The target is an HTH arsR-type domain-containing protein from a Verrucomicrobiota bacterium.

Target sequence: MSAIDTAKEIARIASTATLGKDVIDLLEKKVTLLTEQVTTLETQNTDLKQKVANLGQQLAGVPPKGELHPDAVRLLKLLFEHDEGLTVSETARALGISKGIAQYHYDVLLDAEMVGLRLITLMGDKLTLLLKPTGRAYLVEHGHI

Starting minibinder: SKEEIKRQIKILPQVLKEFIEEFIKSIESGNPFYSLRRLLKMIKYYARQLKNLFELEEEVEEEEEEEEEE

In silico complex, binder last:
């Protein structure tokens, strides 16, 4: 059973009839299973991203030490111009690159603490990227702004 | 109070349903795993709170029946 199938079952249970104690216990067990499924998928996704990053470095030249990839710099500049924040999909679209490549650069910048995450929950979860002081300092120090 | 318990029992199922629906939307939209984990945490929290409220309502109703018999 996939994580999507488990989530749909949870939604079906929540949408039907009376939510009594026995139904809530079942729902809690299904949510625990789904959490385990999502954790497994996240681990697999992290492993795949590392493999892609390693292959990307083998295919592309390594940038000079202490400098970011040009596309990572473009992402930082984009966030500098958008105080409201942008999603990974929005940054990929604005930069004209695939979502996977945008995700890679975003992960690198997140690990370097140059960008941060903000979860906006009012109309549904929307995860956006924000420029951190370290990222802004990099742009100034290297003459990008 | 019994009135507060009944009010929460009416409200929380809808809150729980809304978080579940947002979780499904997040999966379908390909949102990051951080977002999915946070939504699951909220769903589990509210499911547990609702379960506790049903147990508390049962206890209050039993106490009322015993008092009326006196």
């Amino acid at each position: 059973m996939s994580a999507i199938d488990t989530a749909k079952e949870i939604a079906r249970i929540a949408s039907t009839a009376t939510l009594g104690k026995d139904v809530i216990d079942l729902l809690e067990k299904k949510v625990t299973l789904l959490t385990e499924q999502v954790t497994t998928l996240e681990t697999q996704n992290t492993d795949l991203k590392q493999k892609v990053a390693n292959l990307g470095q083998q295919l592309a030249g390594v940038p000079p030490k202490g400098e970011l990839h040009p596309d990572a710099v473009r992402l930082l500049k984009l966030l500098f111009e958008h105080d409201e924040g942008l999603t990974v999909s929005e940054t990929a679209r604005a930069l004209g690159i695939s979502k996977g490549i945008a995700q890679y650069h975003y992960d690198v910048l997140l690990d370097a603490e140059m960008v941060g995450l903000r979860l906006i929950t009012l109309m549904g979860d929307k995860l956006t990227l924000l420029l951190k002081p370290t990222g802004r300092a990099y742009l100034v120090e290297h003459g990008h702004i | 109070s019994k009135e507060e318990i009944k009010r929460q029992i009416k409200i929380l199922p809808q809150v729980l349903k809304e978080f579940i629906e947002e979780f499904i939307k997040s999966i379908e939209s390909g949102n990051p795993f951080y977002s999915l984990r946070r939504l699951l945490k909220m769903i589990k929290y509210y499911a547990r709170q609702l379960k506790n409220l049903f147990e508390l309502e049962e206890e209050v109703e039993e106490e009322e029946e015993e008092e009326e018999e006196e």

All structures and outcomes here are computed predictions about the interface, not measurements.

The first step is p.Lys25Thr, in the binder's first helix, where the lysine makes no lasting contact with the target. Predicted change in binding: essentially none. Threonine makes no lasting contact either, which probably explains the tolerance. The starting design remains the incumbent, the best design so far.

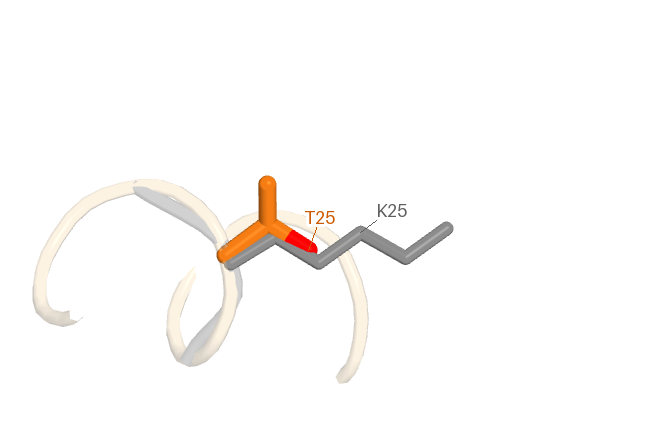
The p.Lys25Thr site, with the old side chain gray and the new one orange; target residues, blue in these close-ups, are too distant to appear. Here and below, any dashes link polar atoms that lie close in one sampled model; some don't hold up in repeat predictions, and the text doesn't count them.

Next, p.Phe33Leu replaces a second-helix ring that rests against target Leu41, Glu42 and Asn45. The predicted effect on binding is detrimental, so the incumbent stays. Leucine keeps Leu41 and Glu42 but misses Asn45, and the binder shifts, losing first-helix packing on target Ala7 and Ala11 while gaining contacts around Ala14 and Leu19. The broad ring may help fix the binder's position.

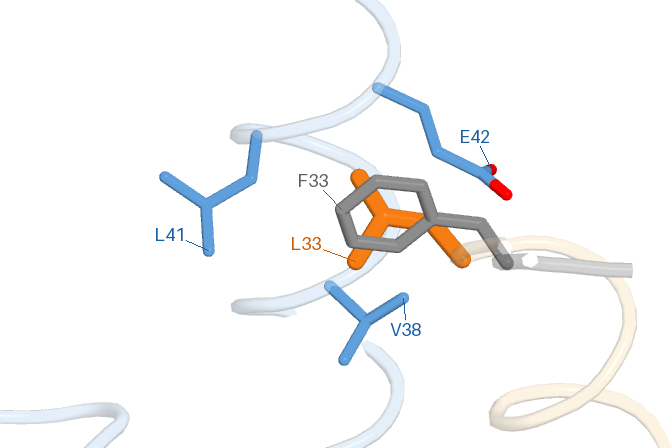
The p.Phe33Leu site with target Val38, Leu41 and Glu42.

The following step combines p.Ile24Val, p.Phe33Ser, p.Ser35Ala and p.Arg37Ala. Binder Ile24 touches target Ala7, Phe33 covers the patch just described, Ser35 grazes target Leu119, and Arg37 forms a salt bridge with target Glu42. Should these be adopted, the target is expected to be held far more weakly, and they are dropped. No reliable placement of the binder emerges. Removing both a ring and a charge pair around Glu42 is a plausible cause, but the mutations cannot be judged separately.

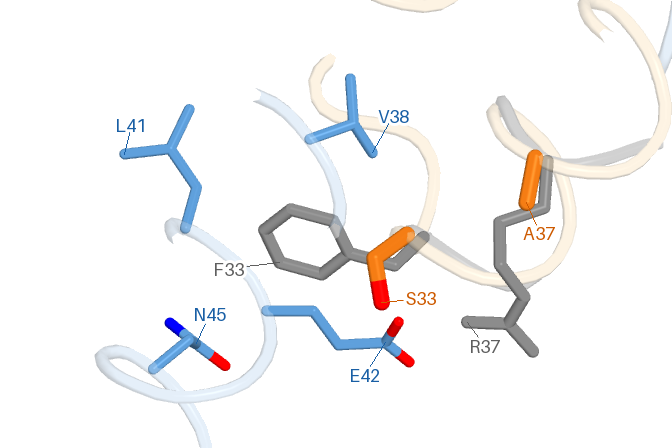
The p.Phe33Ser and p.Arg37Ala sites, overlaid on the earlier pose, with target Val38, Leu41, Glu42 and Asn45.

Then p.Ile20His changes a first-helix residue lying against target Ile10 and Ala11. With it, the modelled association seems to deteriorate sharply, and the incumbent stands. The complex is too uncertain to read contacts from. Histidine's polar ring probably suits this nonpolar patch poorly, since burying its nitrogens without hydrogen-bond partners is costly.

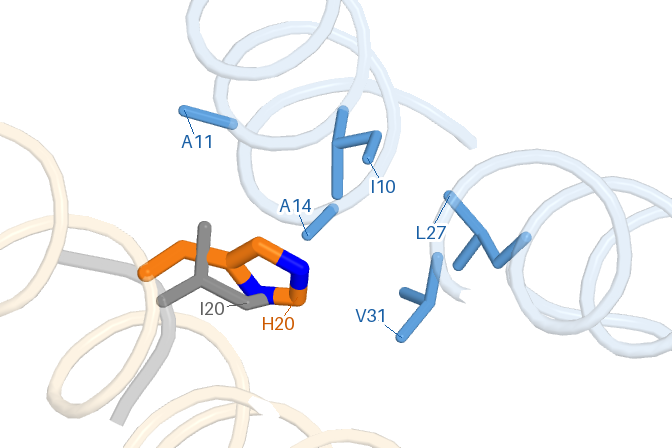
The p.Ile20His site with target Ile10, Ala11, Ala14, Leu27 and Val31.

In the loop between the binder's helices, p.Pro32Met replaces a proline that touches target Leu127. Predicted change in binding: a decrease, so proline is retained. Methionine finds no stable partner, although binder Arg37 adds packing on target Glu42. Proline restricts the backbone, so the swap may cost loop rigidity as well as the contact.

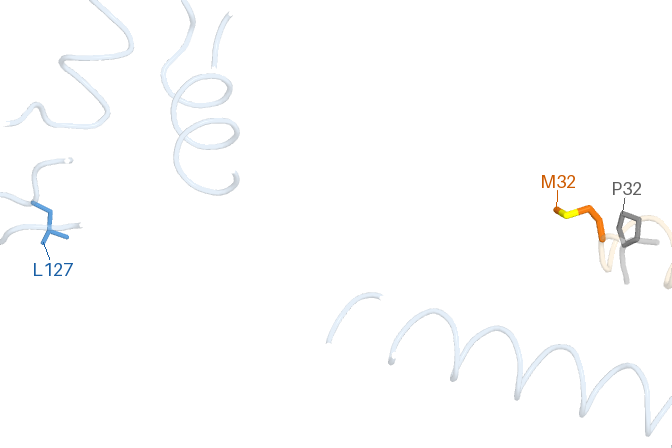
The p.Pro32Met site with target Leu127.

With p.Pro13Met, the site is a first-helix proline that only brushes target Leu19. The computed effect on binding is unfavorable, and the incumbent stays. Methionine does pack on Leu19, while binder Arg48 loses its salt bridge to target Glu28. These contacts give no clear explanation, but they show that added packing need not improve a design.

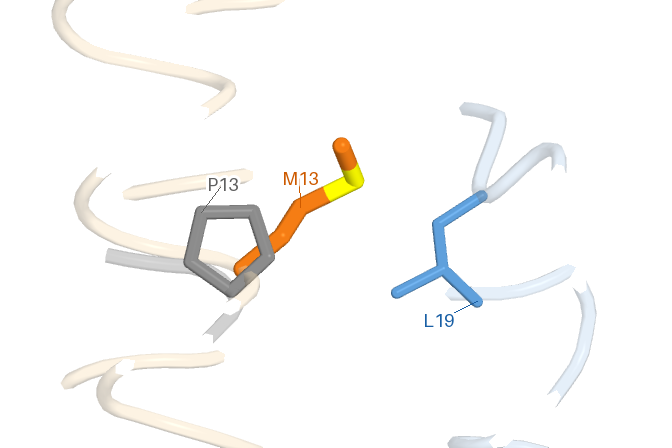
The p.Pro13Met site with target Leu19.

The next mutation, p.Leu50Ile, alters a second-helix residue with no consistent target contact. Should it be adopted, the target is predicted to be held about equally tightly, so it is left out. Isoleucine skims target Leu19, and binder Ala47 gains target Leu27. The Arg48 salt bridge disappears here too, which suggests it is dispensable.

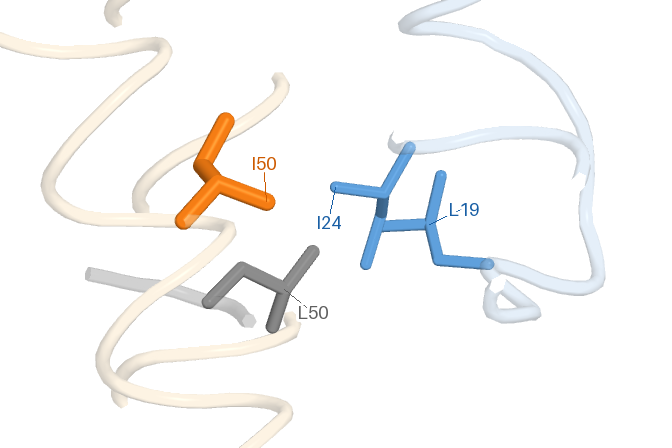
The p.Leu50Ile site with target Leu19 and Ile24.

Returning to the isoleucine against target Ile10 and Ala11, the next step is p.Ile20Met. The modelled association seems to hold, leaving the incumbent in place. Methionine keeps Ile10 and trades Ala11 for Ala7, while binder Phe54 loses target Leu19. Set beside histidine, this suggests that nonpolar character matters more here than isoleucine's exact shape.

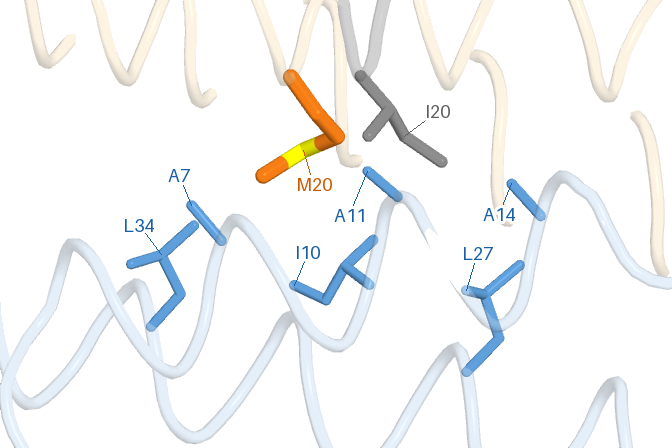
The p.Ile20Met site with target Ala7, Ile10, Ala11, Ala14, Leu27 and Leu34.

On the second helix, p.Lys44Ile replaces a lysine lying against target Val31. Predicted change in binding: none to speak of, so lysine stays. Isoleucine also packs on Val31, presumably standing in for lysine's hydrocarbon stem. The binder shifts, exchanging contacts with target Ile4, Ala7 and Ala11 for ones with Ala14, Leu19 and Tyr106.

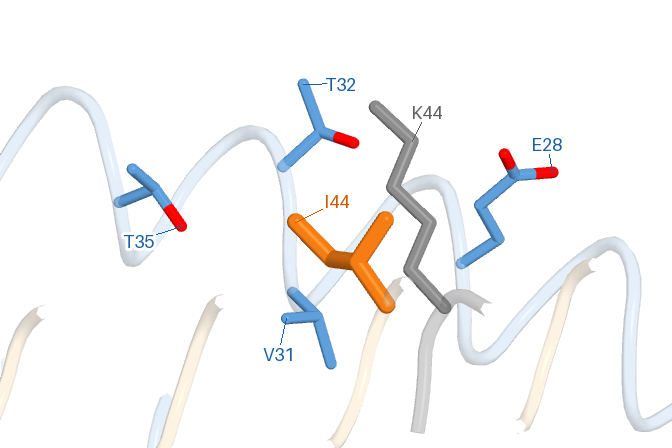
The p.Lys44Ile site with target Glu28, Val31, Thr32 and Thr35.

Late in the first helix, p.Ile27Met changes a residue that touches target Ile4. The predicted effect on binding is favorable, and this variant becomes the incumbent. Methionine keeps Ile4 and adds Ala3, probably because its longer, unbranched chain reaches further over the nonpolar start of the target's helix. Binder Lys17 also gains a hydrogen bond to target Ser15, while binder Phe54 loses target Leu19.

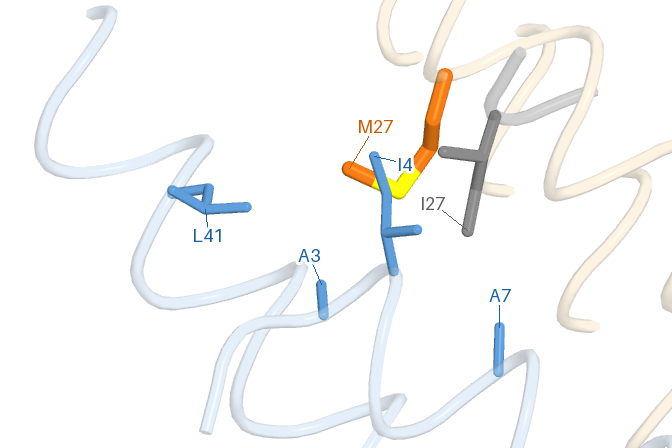
The p.Ile27Met site with target Ala3, Ile4, Ala7 and Leu41.

Next comes p.Ala47Leu, at a second-helix alanine that scarcely reaches target Glu28 and Val31. Should it be adopted, the target is expected to be held more tightly, and it is carried forward alongside Met27. Leucine contacts target Ile24, Leu27, Glu28 and Val31, apparently filling a mostly nonpolar space that alanine leaves open. Binder Glu28 now pairs with target Lys8, and binder Leu50 and Phe54 gain target Ile24 and Leu19, respectively. The Ser15 hydrogen bond and some first-helix packing are lost.

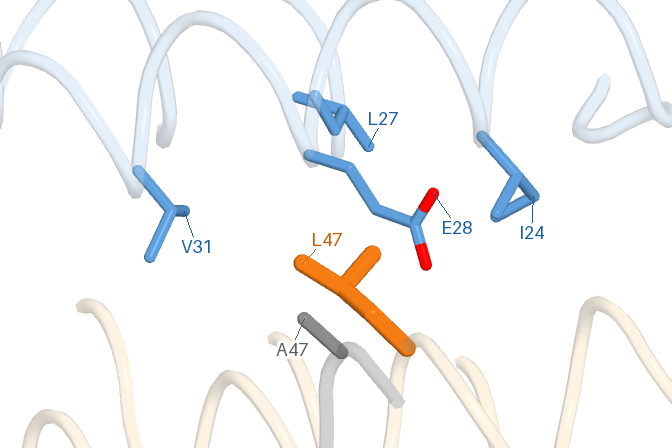
The p.Ala47Leu site with target Ile24, Leu27, Glu28 and Val31.

Back on the first helix, p.Lys17Arg replaces a lysine resting on target Ala14 and Ser15. With it, the predicted association seems to hold, and the incumbent is unchanged. Arginine keeps both contacts and adds a hydrogen bond to the Ala14 backbone. That bond may merely replace one to water, yielding little net benefit.

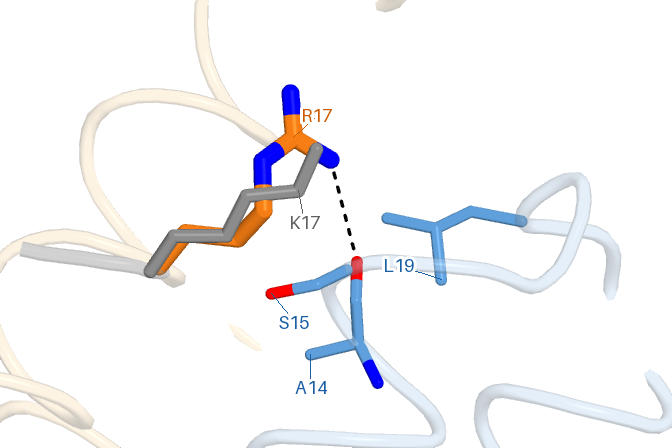
The p.Lys17Arg site with target Ala14, Ser15 and Leu19.

Further along the second helix, p.Phe54Tyr modifies a ring lying over target Leu19, Gly20 and Ile24. Predicted change in binding: about none, so phenylalanine stays. Tyrosine preserves that packing and hydrogen-bonds to the Leu19 backbone, but binder Leu47 and Lys51 lose target Ile24. The gain and losses may cancel.

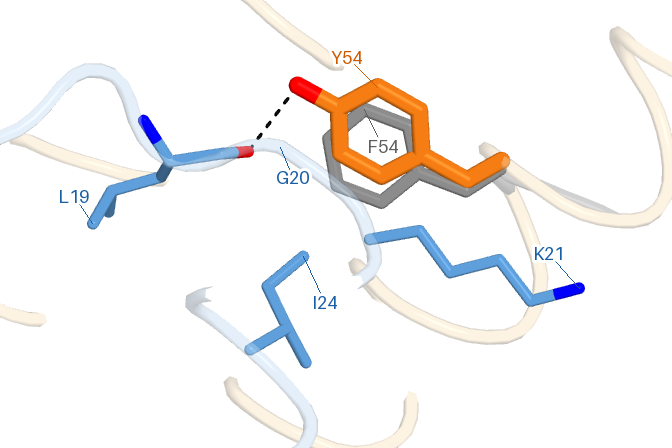
The p.Phe54Tyr site with target Leu19, Gly20, Lys21 and Ile24.

The mutation p.Phe23Ile removes a first-helix ring that spans target Ala7, Leu34 and Val38. Its computed effect on binding is detrimental, and it is discarded. Isoleucine keeps only Leu34, probably being too short to bridge the two target helices. Some packing appears elsewhere, but the salt bridge to target Lys8 goes, as does binder Leu47's contact with target Val31.

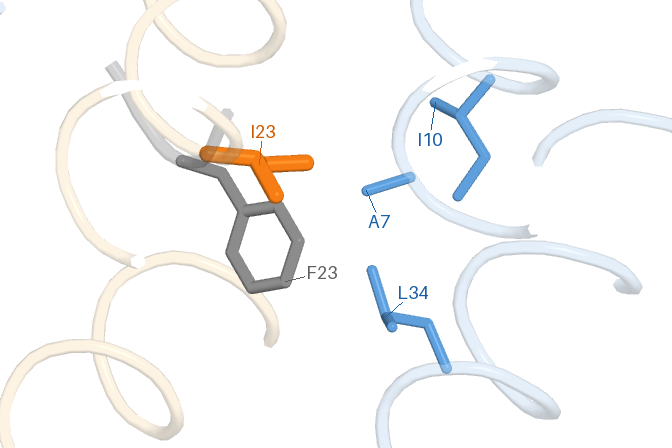
The p.Phe23Ile site with target Ala7, Ile10 and Leu34.

Another step groups p.Ile20Ala, p.Ile24Leu, p.Met27Leu and p.Lys44Arg. In the incumbent, Ile20 touches target Ile10 and Ala11, Ile24 touches target Ala7 and Lys8, and Met27 touches target Ala3 and Ile4. Binder Lys44 lies on target Val31 and Thr35 and hydrogen-bonds to the latter. Should the set be adopted, the target is predicted to be held more weakly, so the incumbent stays. Most of those contacts survive, and binder Leu24 adds target Ile4, but Arg44 loses the packing on Thr35, and salt bridges to target Lys8 and Asp25 vanish. Those losses, or alanine's small bulk, could contribute, though no mutation can be singled out.

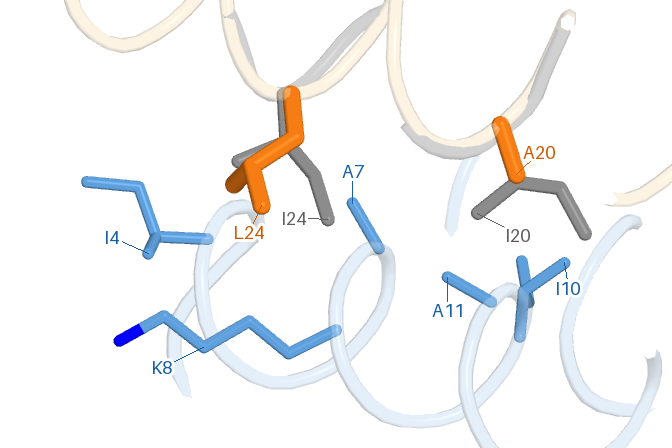
The p.Ile24Leu and p.Ile20Ala sites with target Ile4, Ala7, Lys8, Ile10 and Ala11.

Then p.Lys17Arg, p.Glu21Ala, p.Lys25Thr and p.Ser29Ala arrive together on the first helix. Only Lys17 has consistent contacts, with target Ala14 and Ser15. With this set, the modelled association seems to improve, making it the incumbent. Arginine packs on Ala14 and bonds to its backbone but loses Ser15, while the other new residues still lack lasting contacts. Alanine favors helices, so a steadier helix is conceivable. However, the contacts do not explain the gain, and the arginine and threonine were each neutral alone, so credit belongs to the set.

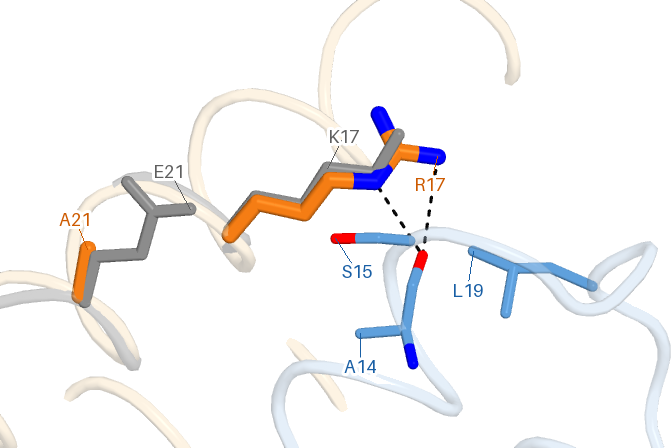
The p.Lys17Arg and p.Glu21Ala sites with target Ala14, Ser15 and Leu19.

That design is the best overall, carrying p.Lys17Arg, p.Glu21Ala, p.Lys25Thr, p.Ile27Met, p.Ser29Ala and p.Ala47Leu. It is predicted to bind far better than the start, with a confidently modelled interface.

Final sequence: SKEEIKRQIKILPQVLREFIAEFITSMEAGNPFYSLRRLLKMIKYYLRQLKNLFELEEEVEEEEEEEEEE

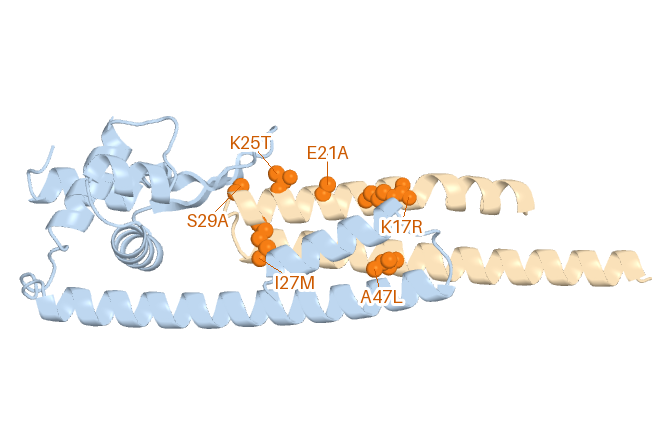
The final complex, with the target pale blue, the binder pale orange and the side chains that differ from the start as orange spheres.

For this target, the predictions favor nonpolar coverage of the helical surfaces from Ala3 to Ala14 and from Ile24 to Leu41. On the binder, that means a hydrophobic residue such as isoleucine or methionine at 20, methionine's reach at 27, and leucine's bulk at 47. They favor phenylalanine at 23 and 33, with either phenylalanine or tyrosine at 54. Around this core, the best model pairs binder Glu28 and Glu58 with target Lys8 and Lys21, binder Arg37 with target Glu42, and binder Lys51 with target Asp25 and Glu28, although none of these pairs is tested alone.

The predictions disfavor histidine at binder position 20, smaller aliphatic side chains at 23 or 33, and methionine in place of Pro13 or Pro32. An extra backbone hydrogen bond from 17 or 54 earns little by itself, and the clearest single gains come from extending nonpolar side chains onto uncovered target surface at 27 and 47.